# Fitting a nanobody to a bacterial response regulator

How do you bind a surface where greasy side chains lie among charged groups and exposed backbone? Covering the nonpolar parts releases water, but every polar group buried along the way needs a new partner. A nanobody faced that problem on this target, a response regulator from Bacteroidota.

The target sequence: MATIFLVDDDFDFLYQSKIWFSQANYKVITCQSSIEAAEQIKNIKPDIALIDLMMETNDSGFILARKIKQQYPDIPVIMLTAVSSELGISFDANEKESKSWLFVDAIIDKGKDFKYIQKIIEQYIS

The starting nanobody: QVQLVESGGGLVQAGGSLRLSCAASGRTISTYRMGWFRQAPGKEREFVAAIGRVPPFTYYADSVKGRFTISRDNAKNTVYLQMNSLKPEDTAVYYCAAQSRAGPAGYEEYYDYWGQGTQVTVSS

Co-folded model of the target and the binder:
Amino acid sequence: MATIFLVDDDFDFLYQSKIWFSQANYKVITCQSSIEAAEQIKNIKPDIALIDLMMETNDSGFILARKIKQQYPDIPVIMLTAVSSELGISFDANEKESKSWLFVDAIIDKGKDFKYIQKIIEQYIS
Amino acid sequence: QVQLVESGGGLVQAGGSLRLSCAASGRTISTYRMGWFRQAPGKEREFVAAIGRVPPFTYYADSVKGRFTISRDNAKNTVYLQMNSLKPEDTAVYYCAAQSRAGPAGYEEYYDYWGQGTQVTVSS
């Protein structure tokens, strides 16, 4: 049973995601903030992390992704976004905070149905 | 095992364009993050660009952003680097690399397979 670490400040999204992925035979660990998630990850190694892009600040999710990847370089980290991925995200690789995107494996539109999200997860932890 | 062969390097004038190809064999690249790195004489190898697996997300070093475009064609088992508005400081040996496991995109130690490289020379 693979473990999903899901971080999002949207309670309704966390609740629906936990139901859906638990029914799909995943263990789901949820956190509502990047601060809570950073503490939890110290003692828990998930099989995959799904992190909301827009939490406390515009870059809280990327900072968390870097922390997770630095502690567990071998786990996939996927960002979830409510904005269209077609707009792209501009990064300055020379800035400390902008280098956090180097630690992200994929970015998925949060508006996709859970079946799609599950298929992407399966590509990374199969 | 994946074998990677770069092609398309050569001599080009500043402001010109060049398209590098990286042909893979042995295995399909569909499960790999693919990257381009470069090494100028007397310098350490540096990250240029990478493209993710699914969905593909592109990563660029600041020095090439807006000028270079990475793309992949999984059906042809090939990765491309379109290089536009070339500058003399782009002169380097360019390496294609593949990363089968999750890991940071811009760090060469996380890439398992490497090509032999192709020389790009940009003259004034």
């Amino acid at each position: 049973m693979a473990t999903i670490f899901l971080v999002d400040d949207d309670f309704d999204f966390l609740y629906q995601s936990k139901i859906w992925f638990s029914q799909a035979n995943y263990k789901v660990i949820t956190c509502q903030s990047s601060i809570e998630a950073a503490e939890q990850i110290k003692n828990i190694k998930p099989d995959i992390a799904l992190i909301d892009l827009m939490m406390e600040t515009n870059d809280s999710g990327f900072i968390l992704a870097r922390k997770i990847k630095q502690q567990y370089p071998d786990i996939p980290v996927i960002m979830l976004t409510a904005v269209s991925s077609e707009l792209g995200i501009s990064f300055d690789a020379n800035e400390k905070e902008s280098k956090s995107w180097l630690f992200v494996d994929a970015i998925i539109d949060k508006g996709k149905d859970f079946k799609y999200i599950q298929k992407i997860i399966e590509q990374y932890i199969s | 095992q994946v074998q990677l062969v770069e092609s398309g390097g050569g001599l080009v004038q500043a402001g010109g364009s060049l398209r590098l190809s990286c042909a893979a064999s042995g295995r399909t690249i569909s499960t790999y993050r693919m990257g381009w790195f470069r090494q100028a004489p007397g310098k350490e190898r540096e990250f240029v660009a990478a493209i993710g697996r699914v969905p593909p997300f592109t990563y660029y070093a600041d020095s090439v952003k807006g000028r270079f475009t990475i793309s992949r064609d999984n059906a042809k088992n090939t990765v491309y680097l379109q290089m536009n508005s070339l500058k003399p400081e782009d002169t380097a040996v360019y390496y294609c690399a593949a990363q089968s496991r999750a890991g940071p995109a811009g760090y060469e130690e996380y890439y398992d397979y490497w090509g032999q490289g192709t020389q790009v020379t940009v003259s004034s």

All structures and binding effects here were computed, not measured. Residues are numbered sequentially along each chain, without an antibody numbering scheme. Each design was made from the current lead, the best sequence so far, beginning with the starting nanobody.

## CDR1, CDR3 and the tip of CDR2

Arg33Ala, in the binder's CDR1 loop, was predicted to diminish binding sharply. The arginine had formed a salt bridge with target Asp105 and a hydrogen bond to the backbone of target Val104. Alanine's methyl group can do neither, and the variant had no reliable placement on the target.

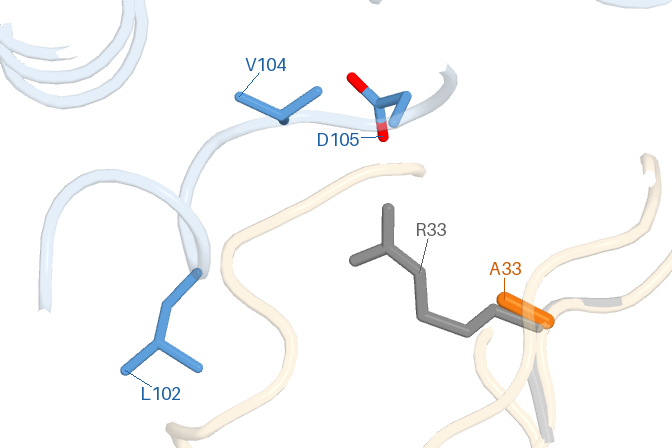
Arg33Ala laid onto the earlier pose near target Leu102, Val104 and Asp105, with the old side chain gray, the new one orange and target residues blue. Dashes in these pictures mark polar contacts in a single prediction; the text follows the consensus of the predictions, so the two can differ.

Gly106Asn, in CDR3, was computed to be highly unfavorable. The glycine had only grazed target Leu102, yet the binding mode became uncertain without it. So slight a contact does not explain the loss; perhaps the loop needed glycine's small size or backbone freedom.

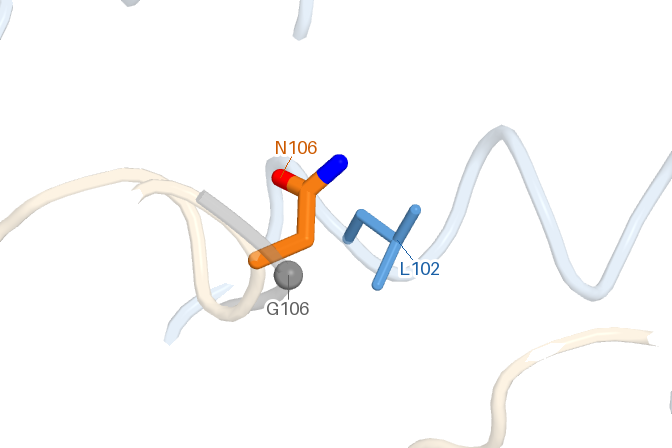
Gly106Asn beside target Leu102.

Pairing Val54Tyr in CDR2 with Ala105Phe in CDR3 was predicted to be very harmful. The valine had rested against target Gln123, its backbone hydrogen-bonded to target Tyr124, while the alanine shared a backbone hydrogen bond with target Leu102. No convincing complex emerged, and either added ring could have been responsible.

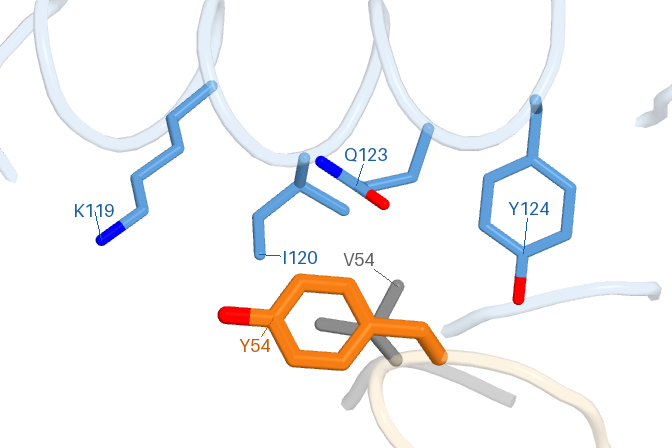
Val54Tyr near target Lys119, Ile120, Gln123 and Tyr124.

Tyr110Ile greatly diminished predicted binding. This CDR3 tyrosine had leaned on Pro73 in a target loop, and the isoleucine variant could not be placed with confidence. Aromatic faces pair well with proline rings, a fit that a branched side chain may not reproduce.

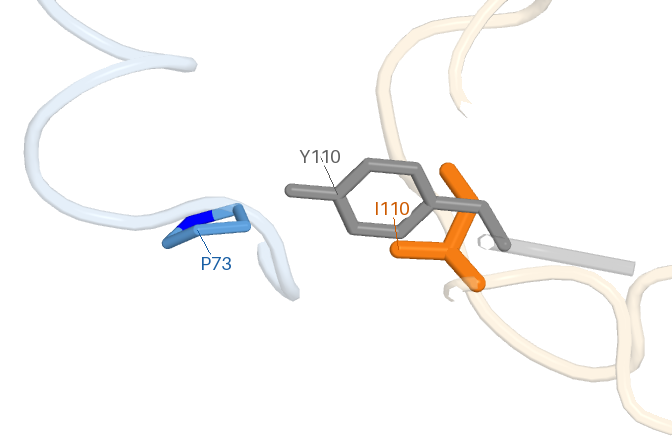
Tyr110Ile next to target Pro73.

Pro104Gly, also in CDR3, was computed to be unfavorable. Proline had sat against target Phe103, whereas glycine left the docking in doubt. The substitution removed a nonpolar surface and probably loosened the loop as well.

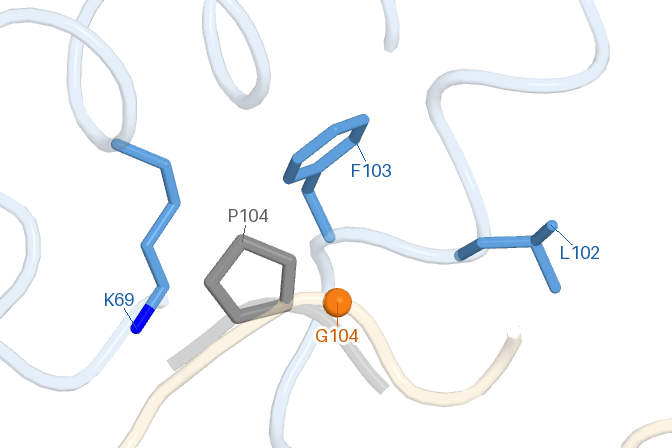
Pro104Gly with target Lys69, Leu102 and Phe103.

Back in CDR1, Arg33Ile was predicted to be severely harmful. Isoleucine could not replace arginine's bonds to target Asp105 and Val104, and no dependable pose was found. With both small and larger nonpolar residues faring badly, the missing charge seemed the likely cause.

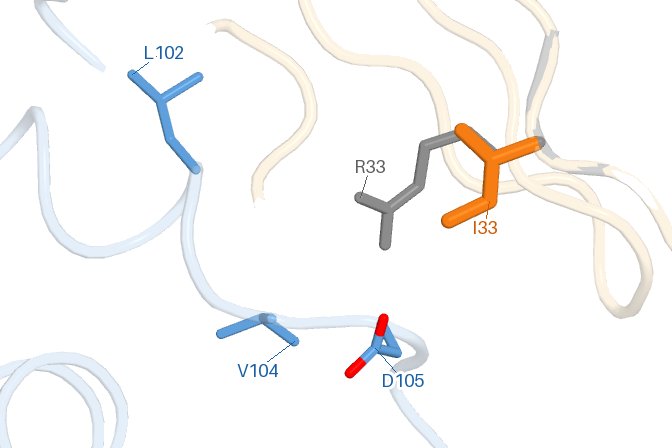
Arg33Ile laid onto the earlier pose beside target Leu102, Val104 and Asp105.

## Along the target's Val104 to Ile107 stretch

Phe57Leu, in CDR2, was predicted to boost binding, and this design became the current lead. Phenylalanine had packed against target Ile107 alone, while leucine also reached target Phe91, Val104 and Ala106. The smaller, more flexible side chain apparently settled into this nonpolar patch better than a flat ring. Elsewhere, the backbone of binder Ala102 gained a hydrogen bond to target Lys69, and binder Asp62 stopped pressing against the like-charged target Asp92.

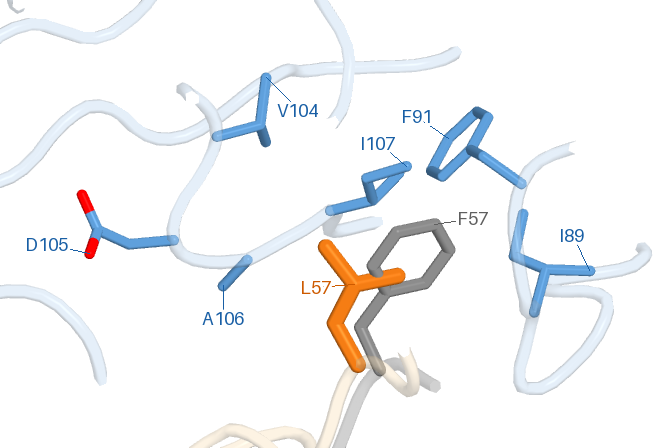
Phe57Leu among target Phe91, Val104, Ala106 and Ile107.

Arg33Lys was computed to be favorable and was carried forward with Leu57. In the current lead, arginine's only contact had been the salt bridge to target Asp105, which lysine preserved; binder Leu57 meanwhile lost touch with target Phe91. The result supported a need for positive charge here, though the contacts do not show why lysine did better.

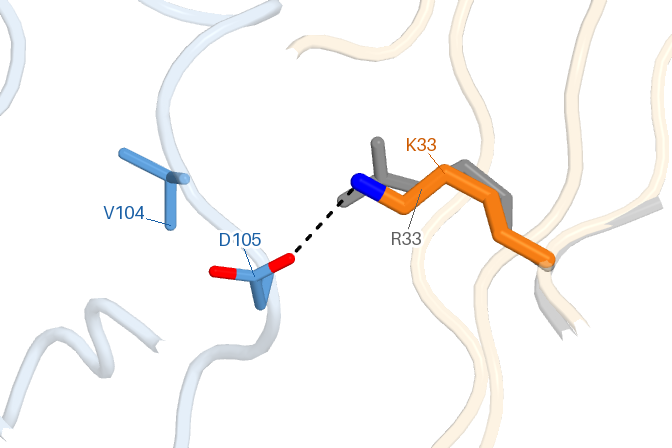
Arg33Lys beside target Val104 and Asp105.

## CDR3 against target Phe103

Pro104Phe was predicted to diminish binding steeply. Phenylalanine touched target Lys69 and Phe103, just as proline did in the current lead, but binder Tyr110 lost its contact with target Pro73. Together with the glycine result, this suggested that proline's constrained backbone helped position the rest of the loop.

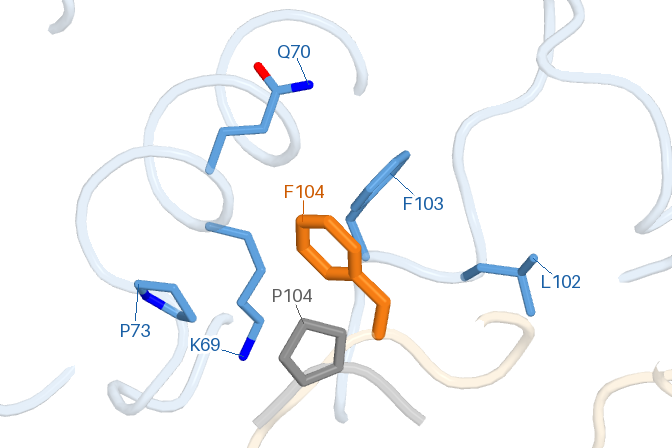
Pro104Phe among target Lys69, Pro73 and Phe103.

Tyr107Arg came out as unfavorable in the computation. Tyrosine had lain against target Phe103, whereas arginine found no lasting partner. A flexible, charged side chain was probably a poor match for that aromatic surface.

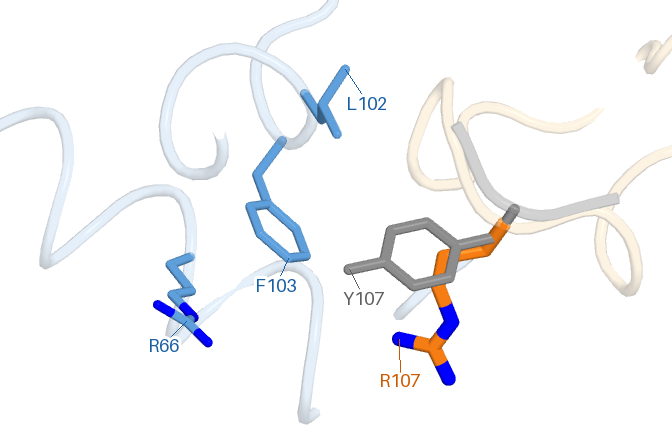
Tyr107Arg near target Arg66, Leu102 and Phe103.

## The nonpolar face beneath CDR2

Pro55Ile was predicted to be harmful. Isoleucine kept proline's contacts with target Ile108 and Ile120, reached target Ala106, and hydrogen-bonded through its backbone to target Tyr124. Its neighbors adjusted: binder Arg53 gained a hydrogen bond to the Tyr124 backbone, while binder Val54 traded its own bond to Tyr124 for packing against that residue and Ile120. More contacts did not make a better design, possibly because proline's rigidity was worth more.

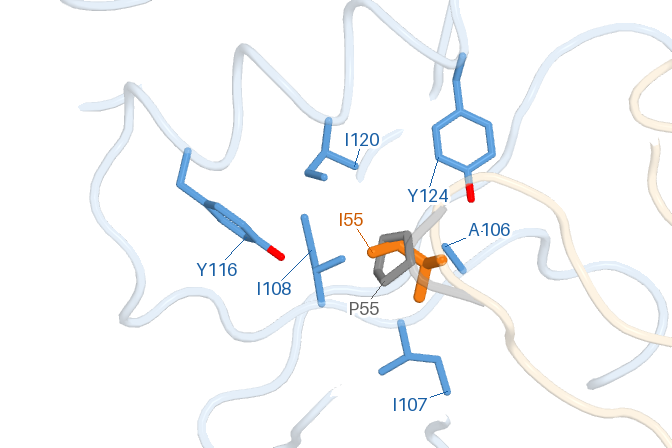
Pro55Ile with target Ala106, Ile108, Ile120 and Tyr124.

Tyr59Ala diminished computed binding. Tyrosine had done two jobs, covering target Trp101 and Leu102 and hydrogen-bonding to the backbone of target Val104. Alanine merely brushed Leu102, so the loss of either role, or both, could account for the decline.

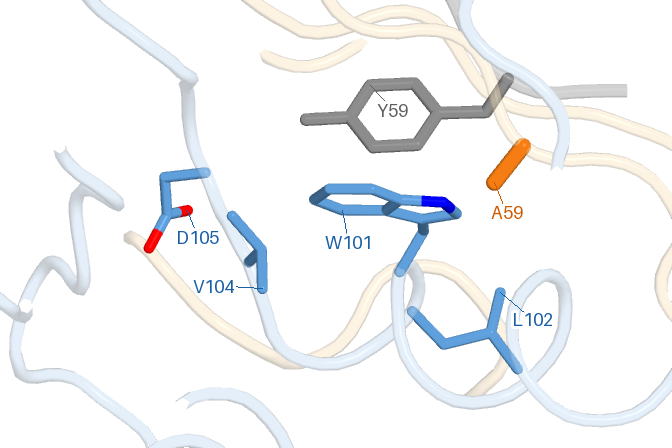
Tyr59Ala beside target Trp101, Leu102 and Val104.

Leu57Trp was computed to be strongly unfavorable. Leucine had nestled among target Trp101, Val104, Ala106 and Ile107, but the tryptophan variant yielded no trustworthy complex. Leucine had now outperformed two aromatic residues, which pointed to a patch with limited room for rigid rings.

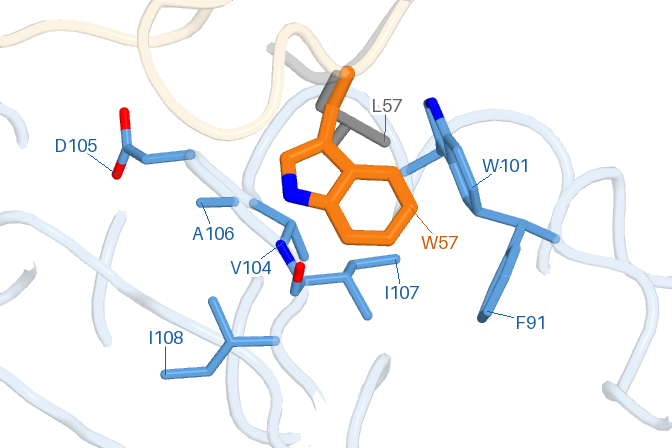
Leu57Trp laid onto the earlier pose among target Phe91, Trp101, Val104, Ala106 and Ile107.

## Target Leu102 and the edges of the site

Ala105Leu, in CDR3, was predicted to be very harmful. Alanine had packed against target Leu102 while their backbones shared a hydrogen bond; with leucine, the pose was unresolved. Such a close approach of two backbones probably left little space for a larger side chain.

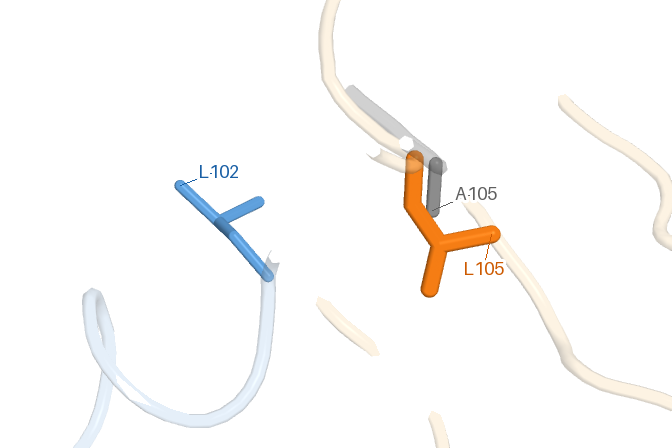
Ala105Leu next to target Leu102.

Arg53Met in CDR2 and Gly103Tyr in CDR3 were together predicted to be helpful, and both joined the current lead. Methionine gave up arginine's hydrogen bond to the backbone of target Gln123, packing against that residue while keeping contact with target Tyr124. Where glycine had scarcely reached target Pro73 and Asp105, tyrosine lay against target Pro73 and Asp74. Binder Tyr107 also picked up target Leu102. Broader packing may explain the gain, but neither substitution was tried alone.

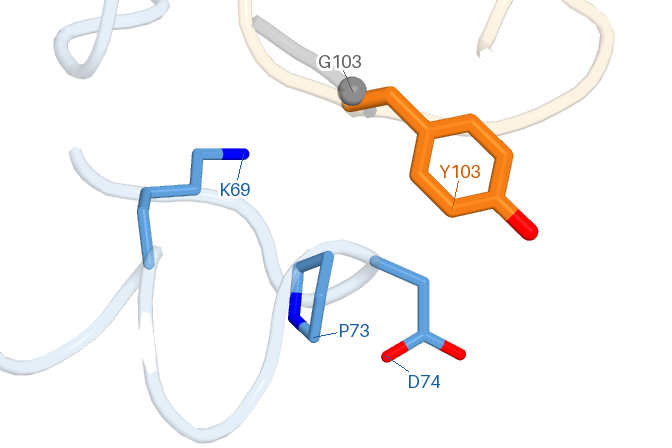
Gly103Tyr with target Lys69, Pro73 and Asp74.

Ala102Pro, in CDR3, was predicted to be harmless but no real help, so the current lead stayed. Proline retained alanine's backbone hydrogen bond to target Lys69 and its contact with target Pro76, and added target Asp74 and Ile75. The position seemed to have room for the ring without profiting from it.

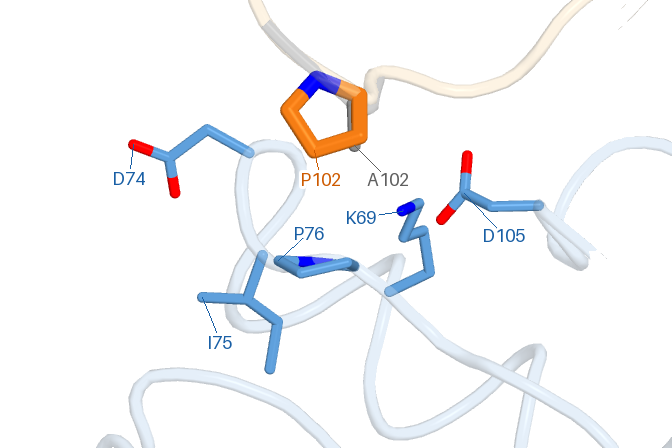
Ala102Pro near target Lys69, Asp74, Ile75 and Pro76.

## The whole interface

The best design combined Arg33Lys, Arg53Met, Phe57Leu and Gly103Tyr. It was computed to be far more favorable than the starting nanobody, with a confidently modelled interface.

Its sequence: QVQLVESGGGLVQAGGSLRLSCAASGRTISTYKMGWFRQAPGKEREFVAAIGMVPPLTYYADSVKGRFTISRDNAKNTVYLQMNSLKPEDTAVYYCAAQSRAYPAGYEEYYDYWGQGTQVTVSS

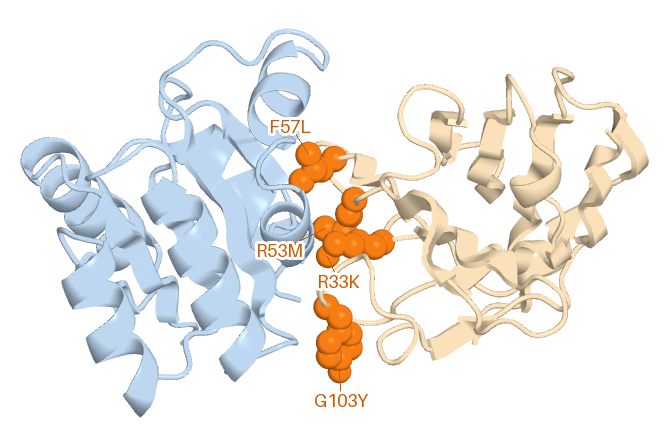
The final complex, with the target pale blue, the binder pale orange and side chains that differ from the start as orange spheres.

The predictions favored a positive charge at binder position 33, preferably lysine, opposite target Asp105. In CDR2, they favored leucine at 57 for the patch around target Val104 and Ile107, and tyrosine at 59 for packing combined with a hydrogen bond. In CDR3, tyrosines at 107 and 110 suited target Phe103 and Pro73, respectively. Binder Met53 and Tyr103 were favored as a pair at the edges of the site.

Loop shape appeared to matter too, since the predictions preferred keeping binder Pro55 and Pro104, along with the small Ala105 and Gly106. They argued against nonpolar residues at binder position 33, aromatic rings at 57 and extra bulk at 104 through 106. On this target, they favored side chains that fit the available space and left the existing backbone hydrogen bonds in place.